# Editing a minibinder against a single-stranded DNA-binding protein

The target is a single-stranded DNA-binding protein from Flavobacteriales.

Target sequence: MDIIGNIYSREAAEQKTETFRVQKFMLDASYFDNYTQTNRENFLKMQVKNAGIEKLAAIPDGSRVKVFFSIDGGFYDKGDGTKGHAQNLSAFNFEVIKLAENKPATPAAPAPQETDF

Starting binder: GGPKKFSDKELEKIVYIIKKRIIKKLKRNGEEVDKENFKQIEKMLKEGRYRKAARDVLIYYFFLRGEPDELQKVPEEKLDKYLKIVLKMKNN

Predicted structure:
């Protein structure tokens, strides 16, 4: 699966094991809905692993990208005899459409409300 | 006191089973196999660190299954339970 958006923010990479790292990031996939003539917010928390962390590191916040990802979800035992549910969006490749120029706050200034058209 | 709960051979088999499932999942997603990660796992096996290697691939497998972050850390108290479950799996 793939989706186009702007890198909105990223969290610090976390070392899960000696051989395994994960990093979470936010993708601003907001779009203009021509039918309603409104911008629709669509902020997606995604994650990368291992080599994907280095791929994301090459892409500044505010850059427009095509993200290749998978969706995974499952039930788990909560420890009290009940089940919880979790799901993740896991990015594994990026295609850069336009690099940002070291801008510190591009998504904060315009994107969520300005894309409603 | 007691004997090991898993032999080195059983732990190596567990690593192999999980590795095959990881590779199958990555290919189904259209994702390239992370060769560097598996080279590091093979190095652990060559160093005799079988239980550590089995734990590390299990955590990676939980990540690919979408398990919550806390289950991805595989508590030591539950590790033997998970290793027993994996050992009973068929490796395809």

Every structure and every effect on binding described here is predicted by computation, not measured.

## R65H

The binder's R65, in helix 3, grazes the target's D72 and G73. What happens with histidine there? Predicted binding is essentially unchanged, and the starting binder remains the working design. H65 still brushes D72, so neither side chain seems to contribute much.

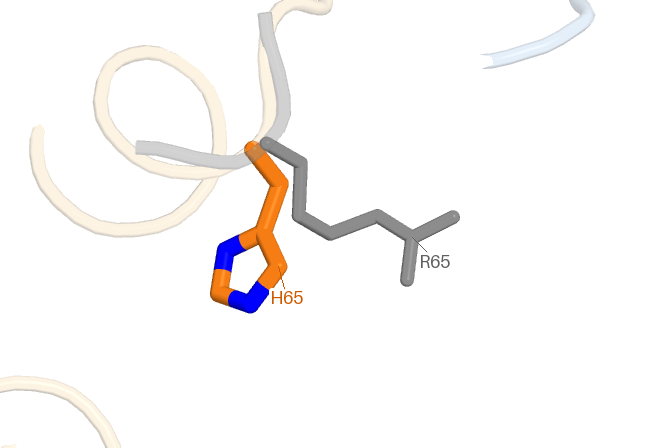
R65H, with no target residue near enough to draw; close-ups show old side chains in gray, new ones in orange and target residues in blue. Throughout, dashed lines are the polar contacts of just the one model drawn; the description keeps to bonds found in a majority of the models.

## D34V

In a binder loop, D34 hydrogen-bonds to the target's N50. How does valine compare? The mutant is predicted to bind much more weakly and is dropped. It has no reliable modelled placement, perhaps because valine's side chain cannot supply that bond.

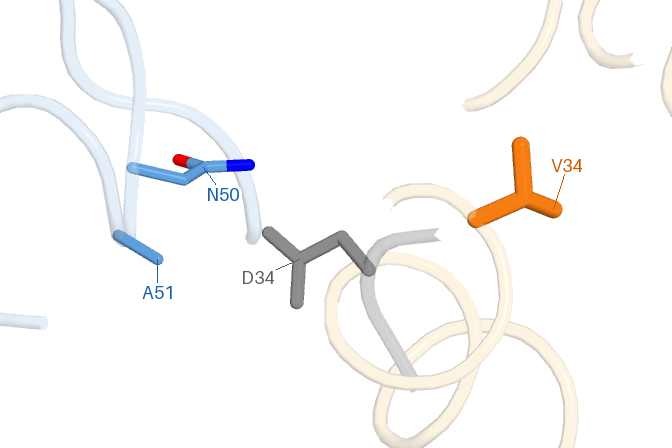
D34V beside the target's N50 and A51.

## L26F/N37L

L26, in helix 1, skims the target's K49, while N37, in helix 2, hydrogen-bonds to the backbone of the target's T19. What do two hydrophobic replacements bring? The pair scores below the working design. Its position on the target is uncertain, and either edit could be responsible.

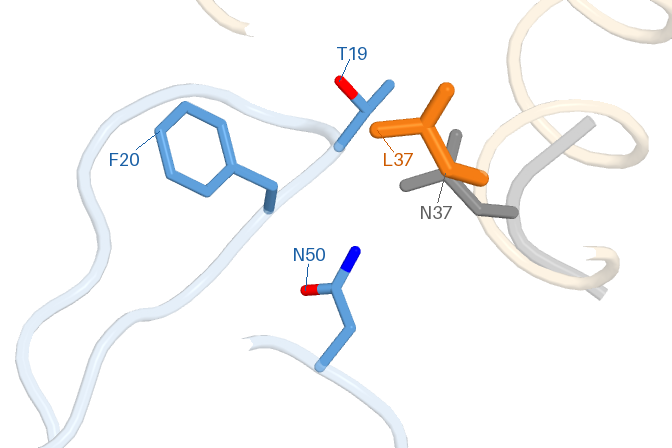
N37L with the target's T19, F20 and N50.

## N37F

What if N37, with its bond to the target's T19 backbone, alone becomes phenylalanine? This mutant is predicted to bind much more tightly and becomes the working design.

F37 packs against the target's T19 and F20, and the ring's buried surface probably outweighs the lost bond. The binder's D34 gains a salt bridge and Y60 a hydrogen bond, both to the target's K49, while M44 and R49 let go of the target's E18.

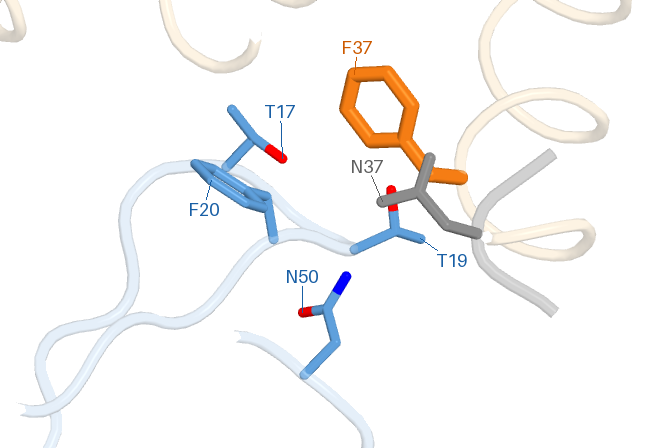
N37F among the target's T17, T19, F20 and N50.

## D56Y/R65Q

In helix 3, D56 rests on the target's T17, and R65 lies at the fringe of its D72 and G73. How do tyrosine and glutamine fare? They come out far behind in the prediction. Y56 keeps T17 and adds packing and a hydrogen bond with the target's E18, while Q65 stays peripheral. These contacts do not explain the decline.

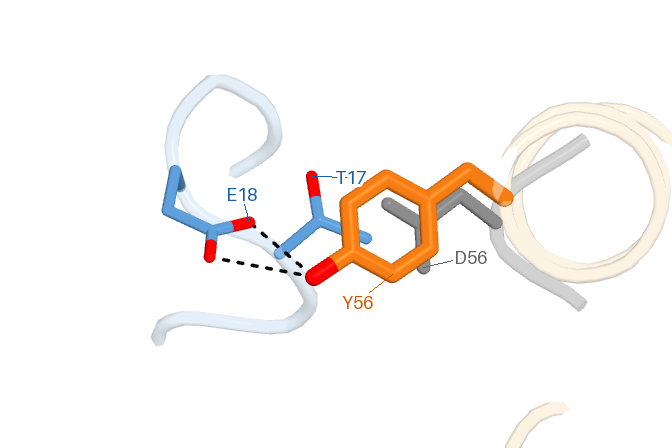
D56Y next to the target's T17 and E18.

## E31H

The loop residue E31 forms a salt bridge with the target's K49 and lies against its F92. What does histidine do here? It is predicted to destabilize the complex greatly. H31 packs on the target's S90 and F92 and hydrogen-bonds to S70, which loses its bond to the binder's N29. The salt bridge is gone, suggesting that the negative charge matters.

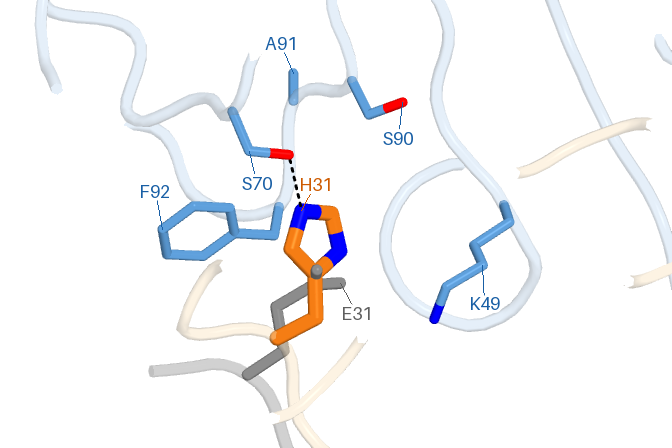
E31H with the target's K49, S70, S90, A91 and F92.

## F37M/Q72W

F37 covers the target's T19 and F20, and Q72, in helix 4, just reaches its K16. What follows from methionine and tryptophan? The mutant is a poorer predicted binder. W72 packs on K16 and the binder regains contacts with the target's E18, but both M37 and the binder's I59 are now off F20. Leaving that ring less covered may be the cost, though the edits are not separated.

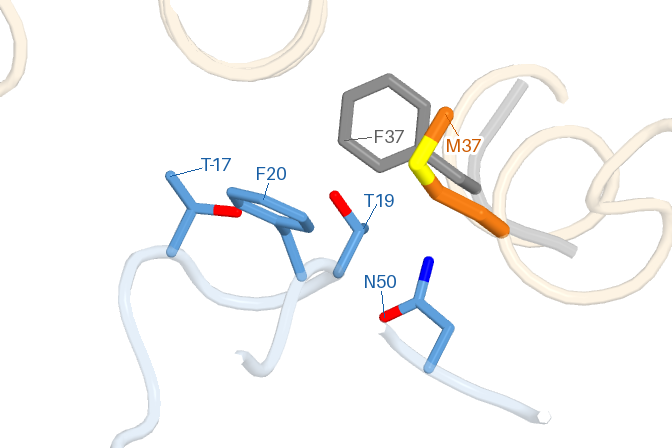
F37M near the target's T17, T19, F20 and N50.

## G30W/F63W

The loop residue G30 brushes the target's F92, while F63, in helix 3, sits against its F20, V22, Q47 and K49. How do two tryptophans perform? They score far below the working design.

W30 finds no lasting partner. W63 keeps the packing and adds hydrogen bonds to the target's Q47 and N88, but the binder's N29 and Y60 lose theirs to the target's S70 and K49. Either bulky ring might disturb its neighbours.

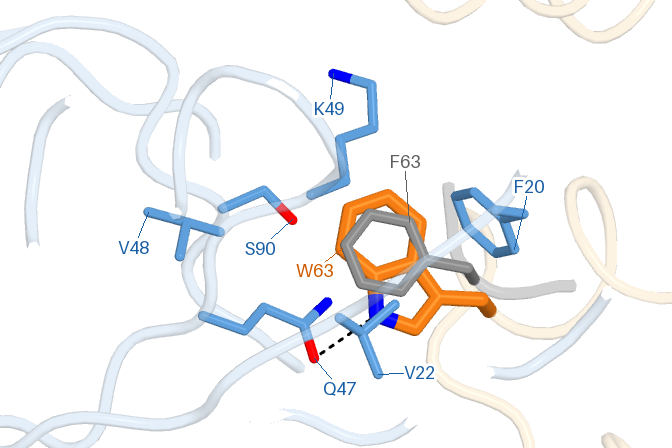
F63W amid the target's F20, V22, Q47, V48, K49 and S90.

## N29R/E31R

N29, in helix 1, hydrogen-bonds to the target's S70, and E31 contacts its K49 and F92. What is the effect of two arginines? Predicted binding is much weaker. R29 keeps S70 and adds a bond to the target's I71 backbone and a salt bridge to its D72. R31 retains only F92, and Y60 loses its bond to K49. Reversing the charge that paired with that lysine plausibly outweighs the gains.

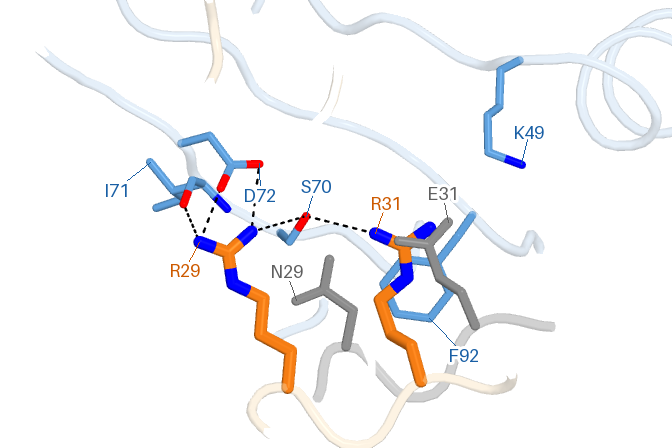
N29R/E31R with the target's K49, S70, I71, D72 and F92.

## Q40D

Q40, in helix 2, hydrogen-bonds to the target's E18 and packs on its T19. Does aspartate change anything? The prediction is about level, so Q40 stays. D40 packs on T19 and bonds to it, but brings a negative charge near E18, and the effects may cancel.

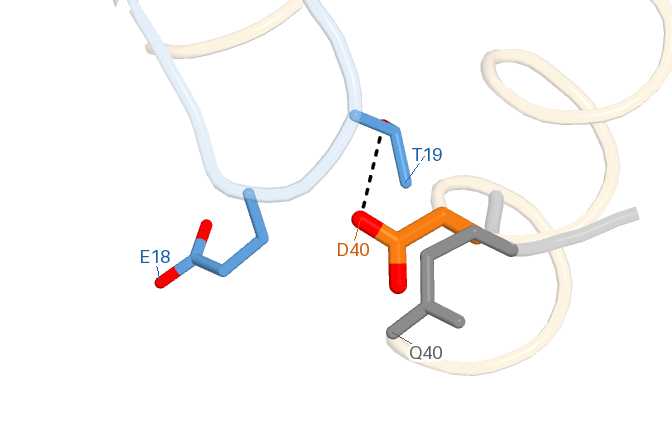
Q40D beside the target's E18 and T19.

## F63T

F63 spans the target's F20, V22, Q47 and K49. How does threonine compare? The mutant comes out far behind in the prediction. T63 packs only on F20, with a backbone bond to Q47. The binder's D34 and Y60 lose their polar links to K49, and G66 its backbone bond to the target's N88. The ring probably both fills this patch and steadies the surrounding contacts.

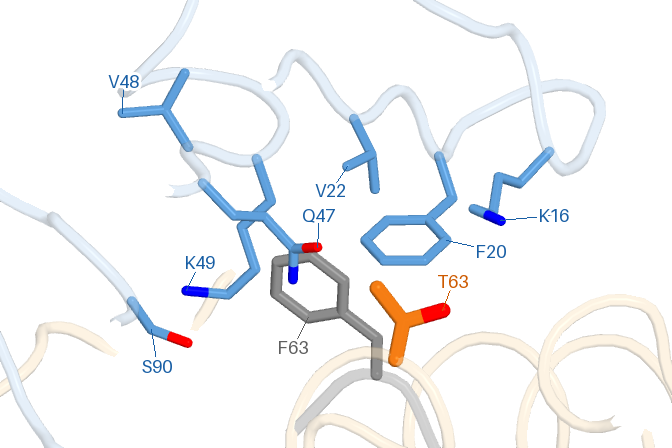
F63T with the target's K16, F20, V22, Q47, V48, K49 and S90.

## N29H/D69Y

N29 bonds to the target's S70, and D69, in helix 4, forms a salt bridge with its K24. What do histidine and tyrosine offer? The pair is predicted to bind more weakly. H29 preserves the S70 bond, whereas Y69 trades K24 for packing and a hydrogen bond with the target's E14. The lost salt bridge may be to blame, as may G66's lost bond to the target's N88.

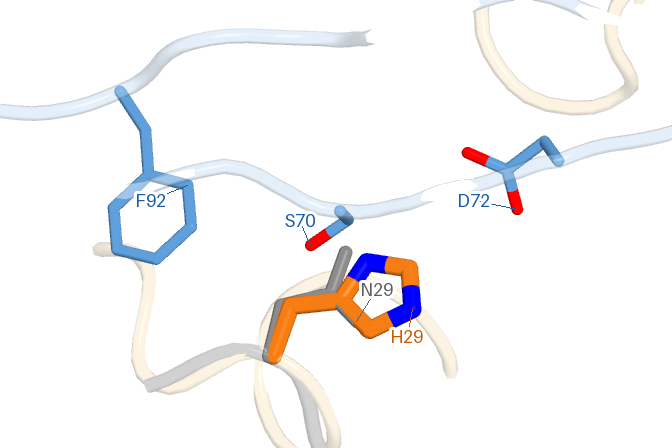
N29H near the target's S70, D72 and F92.

## E31V/Y60R

E31 pairs with the target's K49 and touches its F92. Y60, in helix 3, packs on the target's F20 and K49 and hydrogen-bonds to that lysine. What happens with valine and arginine? The mutant is a much poorer predicted binder, with no dependable docking arrangement. Removing an acid and adding a base around K49 could both hurt.

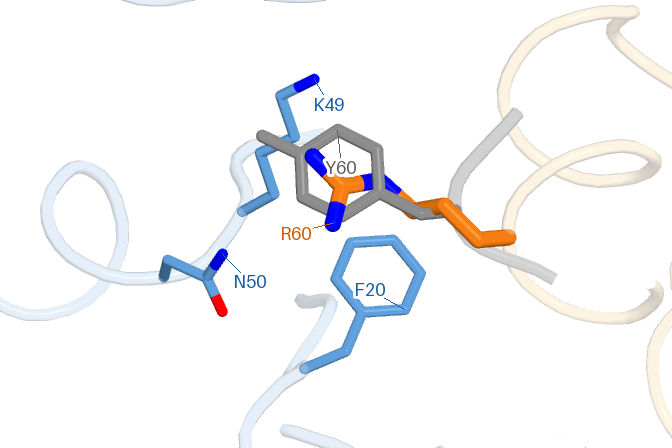
Y60R with the target's F20, K49 and N50.

## N29D/E31Q

N29 holds the target's S70, and E31 its K49 and F92. What if the acid moves to position 29, leaving an amide at 31? The swap is predicted to destabilize the complex markedly. D29 keeps S70 but sits near the target's negative D72, and Q31 keeps F92 without the salt bridge. The charge seems to be needed specifically beside K49.

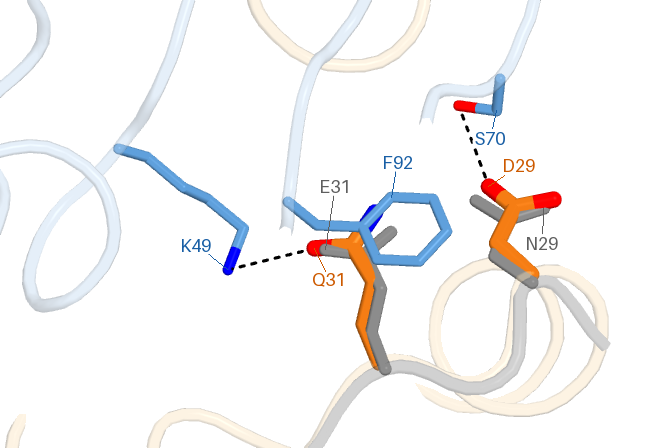
N29D/E31Q beside the target's K49, S70 and F92.

## M44F/M89Y

M44, in helix 2, only skims the target's E18, and the loop residue M89 has no persistent target contact. What do aromatic rings do here? The mutant scores above the working design and replaces it. F44 remains marginal and Y89 stays off the target, so the contacts leave this gain unexplained.

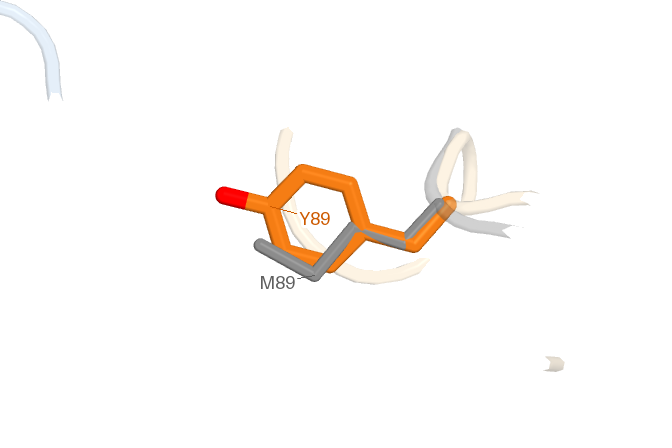
M89Y, with no target residue near enough to draw.

## E31T/E36Y

E31 engages the target's K49 and F92, while E36, in helix 2, grazes its T19. How do threonine and tyrosine fare? They are predicted to bind far more weakly, and the binder cannot be placed with confidence. The result fits the other losses of E31's charge, although Y36 may contribute.

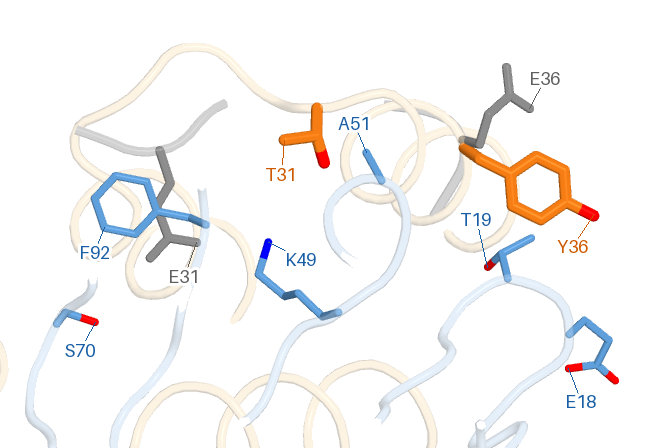
E31T/E36Y overlaid on the working design's pose, with the target's E18, T19, K49, A51, S70 and F92.

## F37T/I59L

F37 packs on the target's T19 and F20, and I59, in helix 3, on its T17 and F20. What comes of threonine and leucine? The pair falls far behind in the prediction. T37 hydrogen-bonds to the T19 backbone and the target's N50, and L59 keeps only T17. Both leave F20, and the D34 and Y60 polar links to the target's K49 disappear, largely undoing what arrived with F37.

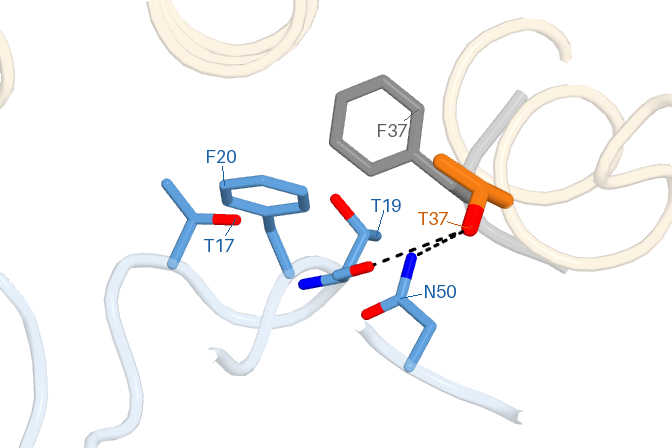
F37T among the target's T17, T19, F20 and N50.

## L64F/E67D

L64, in helix 3, lightly touches the target's K49 and D72, and the loop residue E67 its F75, Y76 and A86. What do phenylalanine and aspartate change? The mutant is predicted to bind more tightly, and both edits are kept.

Neither new residue makes more than glancing contact. However, the binder's F63 gains packing on the target's V48 and a backbone bond to its Q47, and N29 packs on its F92, while P68 leaves its A86. The benefit may be an indirect improvement in fit, from either edit or both.

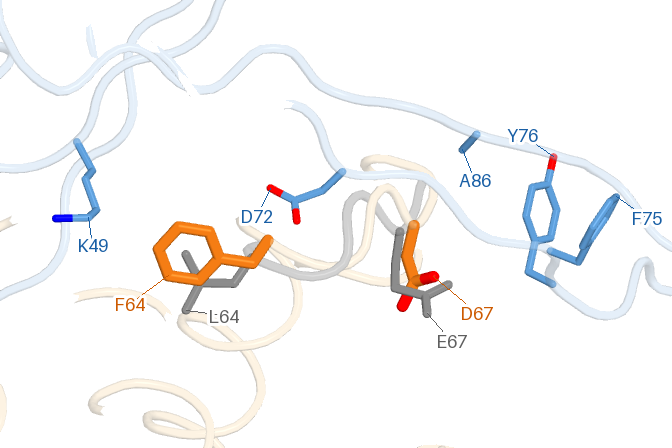
L64F/E67D with the target's K49, D72, F75, Y76 and A86.

## What this target wants from a binder

The best design carries N37F/M44F/L64F/E67D/M89Y and is predicted to bind much more tightly than the starting binder, with a confidently modelled interface.

Final binder: GGPKKFSDKELEKIVYIIKKRIIKKLKRNGEEVDKEFFKQIEKFLKEGRYRKAARDVLIYYFFFRGDPDELQKVPEEKLDKYLKIVLKYKNN

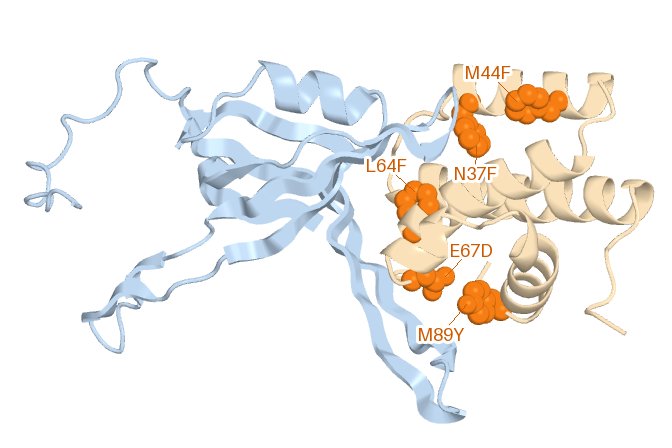
The final complex, with the target in pale blue, the binder in pale orange and the side chains changed from the start as orange spheres.

The predictions favor hydrophobic cover for the target's F20, supplied by the binder's F37, I59, Y60 and F63. Phenylalanine has the clearest support at 37, where it also packs on the target's T19, and at 63, where it extends across the target's V22, Q47, V48, K49 and S90.

They also favor acids at binder positions 31 and 34, both paired with the target's K49, alongside the hydrogen bond from Y60. Every mutant lacking E31 or D34 is a much poorer predicted binder.

Further out, the binder's K25, K52 and D69 form salt bridges with the target's D72, E18 and K24, respectively. N29 bonds to the target's S70, and P68 and L71 rest on its Y76, though none of these was tested alone. Positions 40 and 65 each tolerate the single edit tried.

The predictions argue against removing negative charge around the target's K49 or putting small polar residues in place of the rings on its F20. Extra contacts elsewhere do not reliably make up for either loss.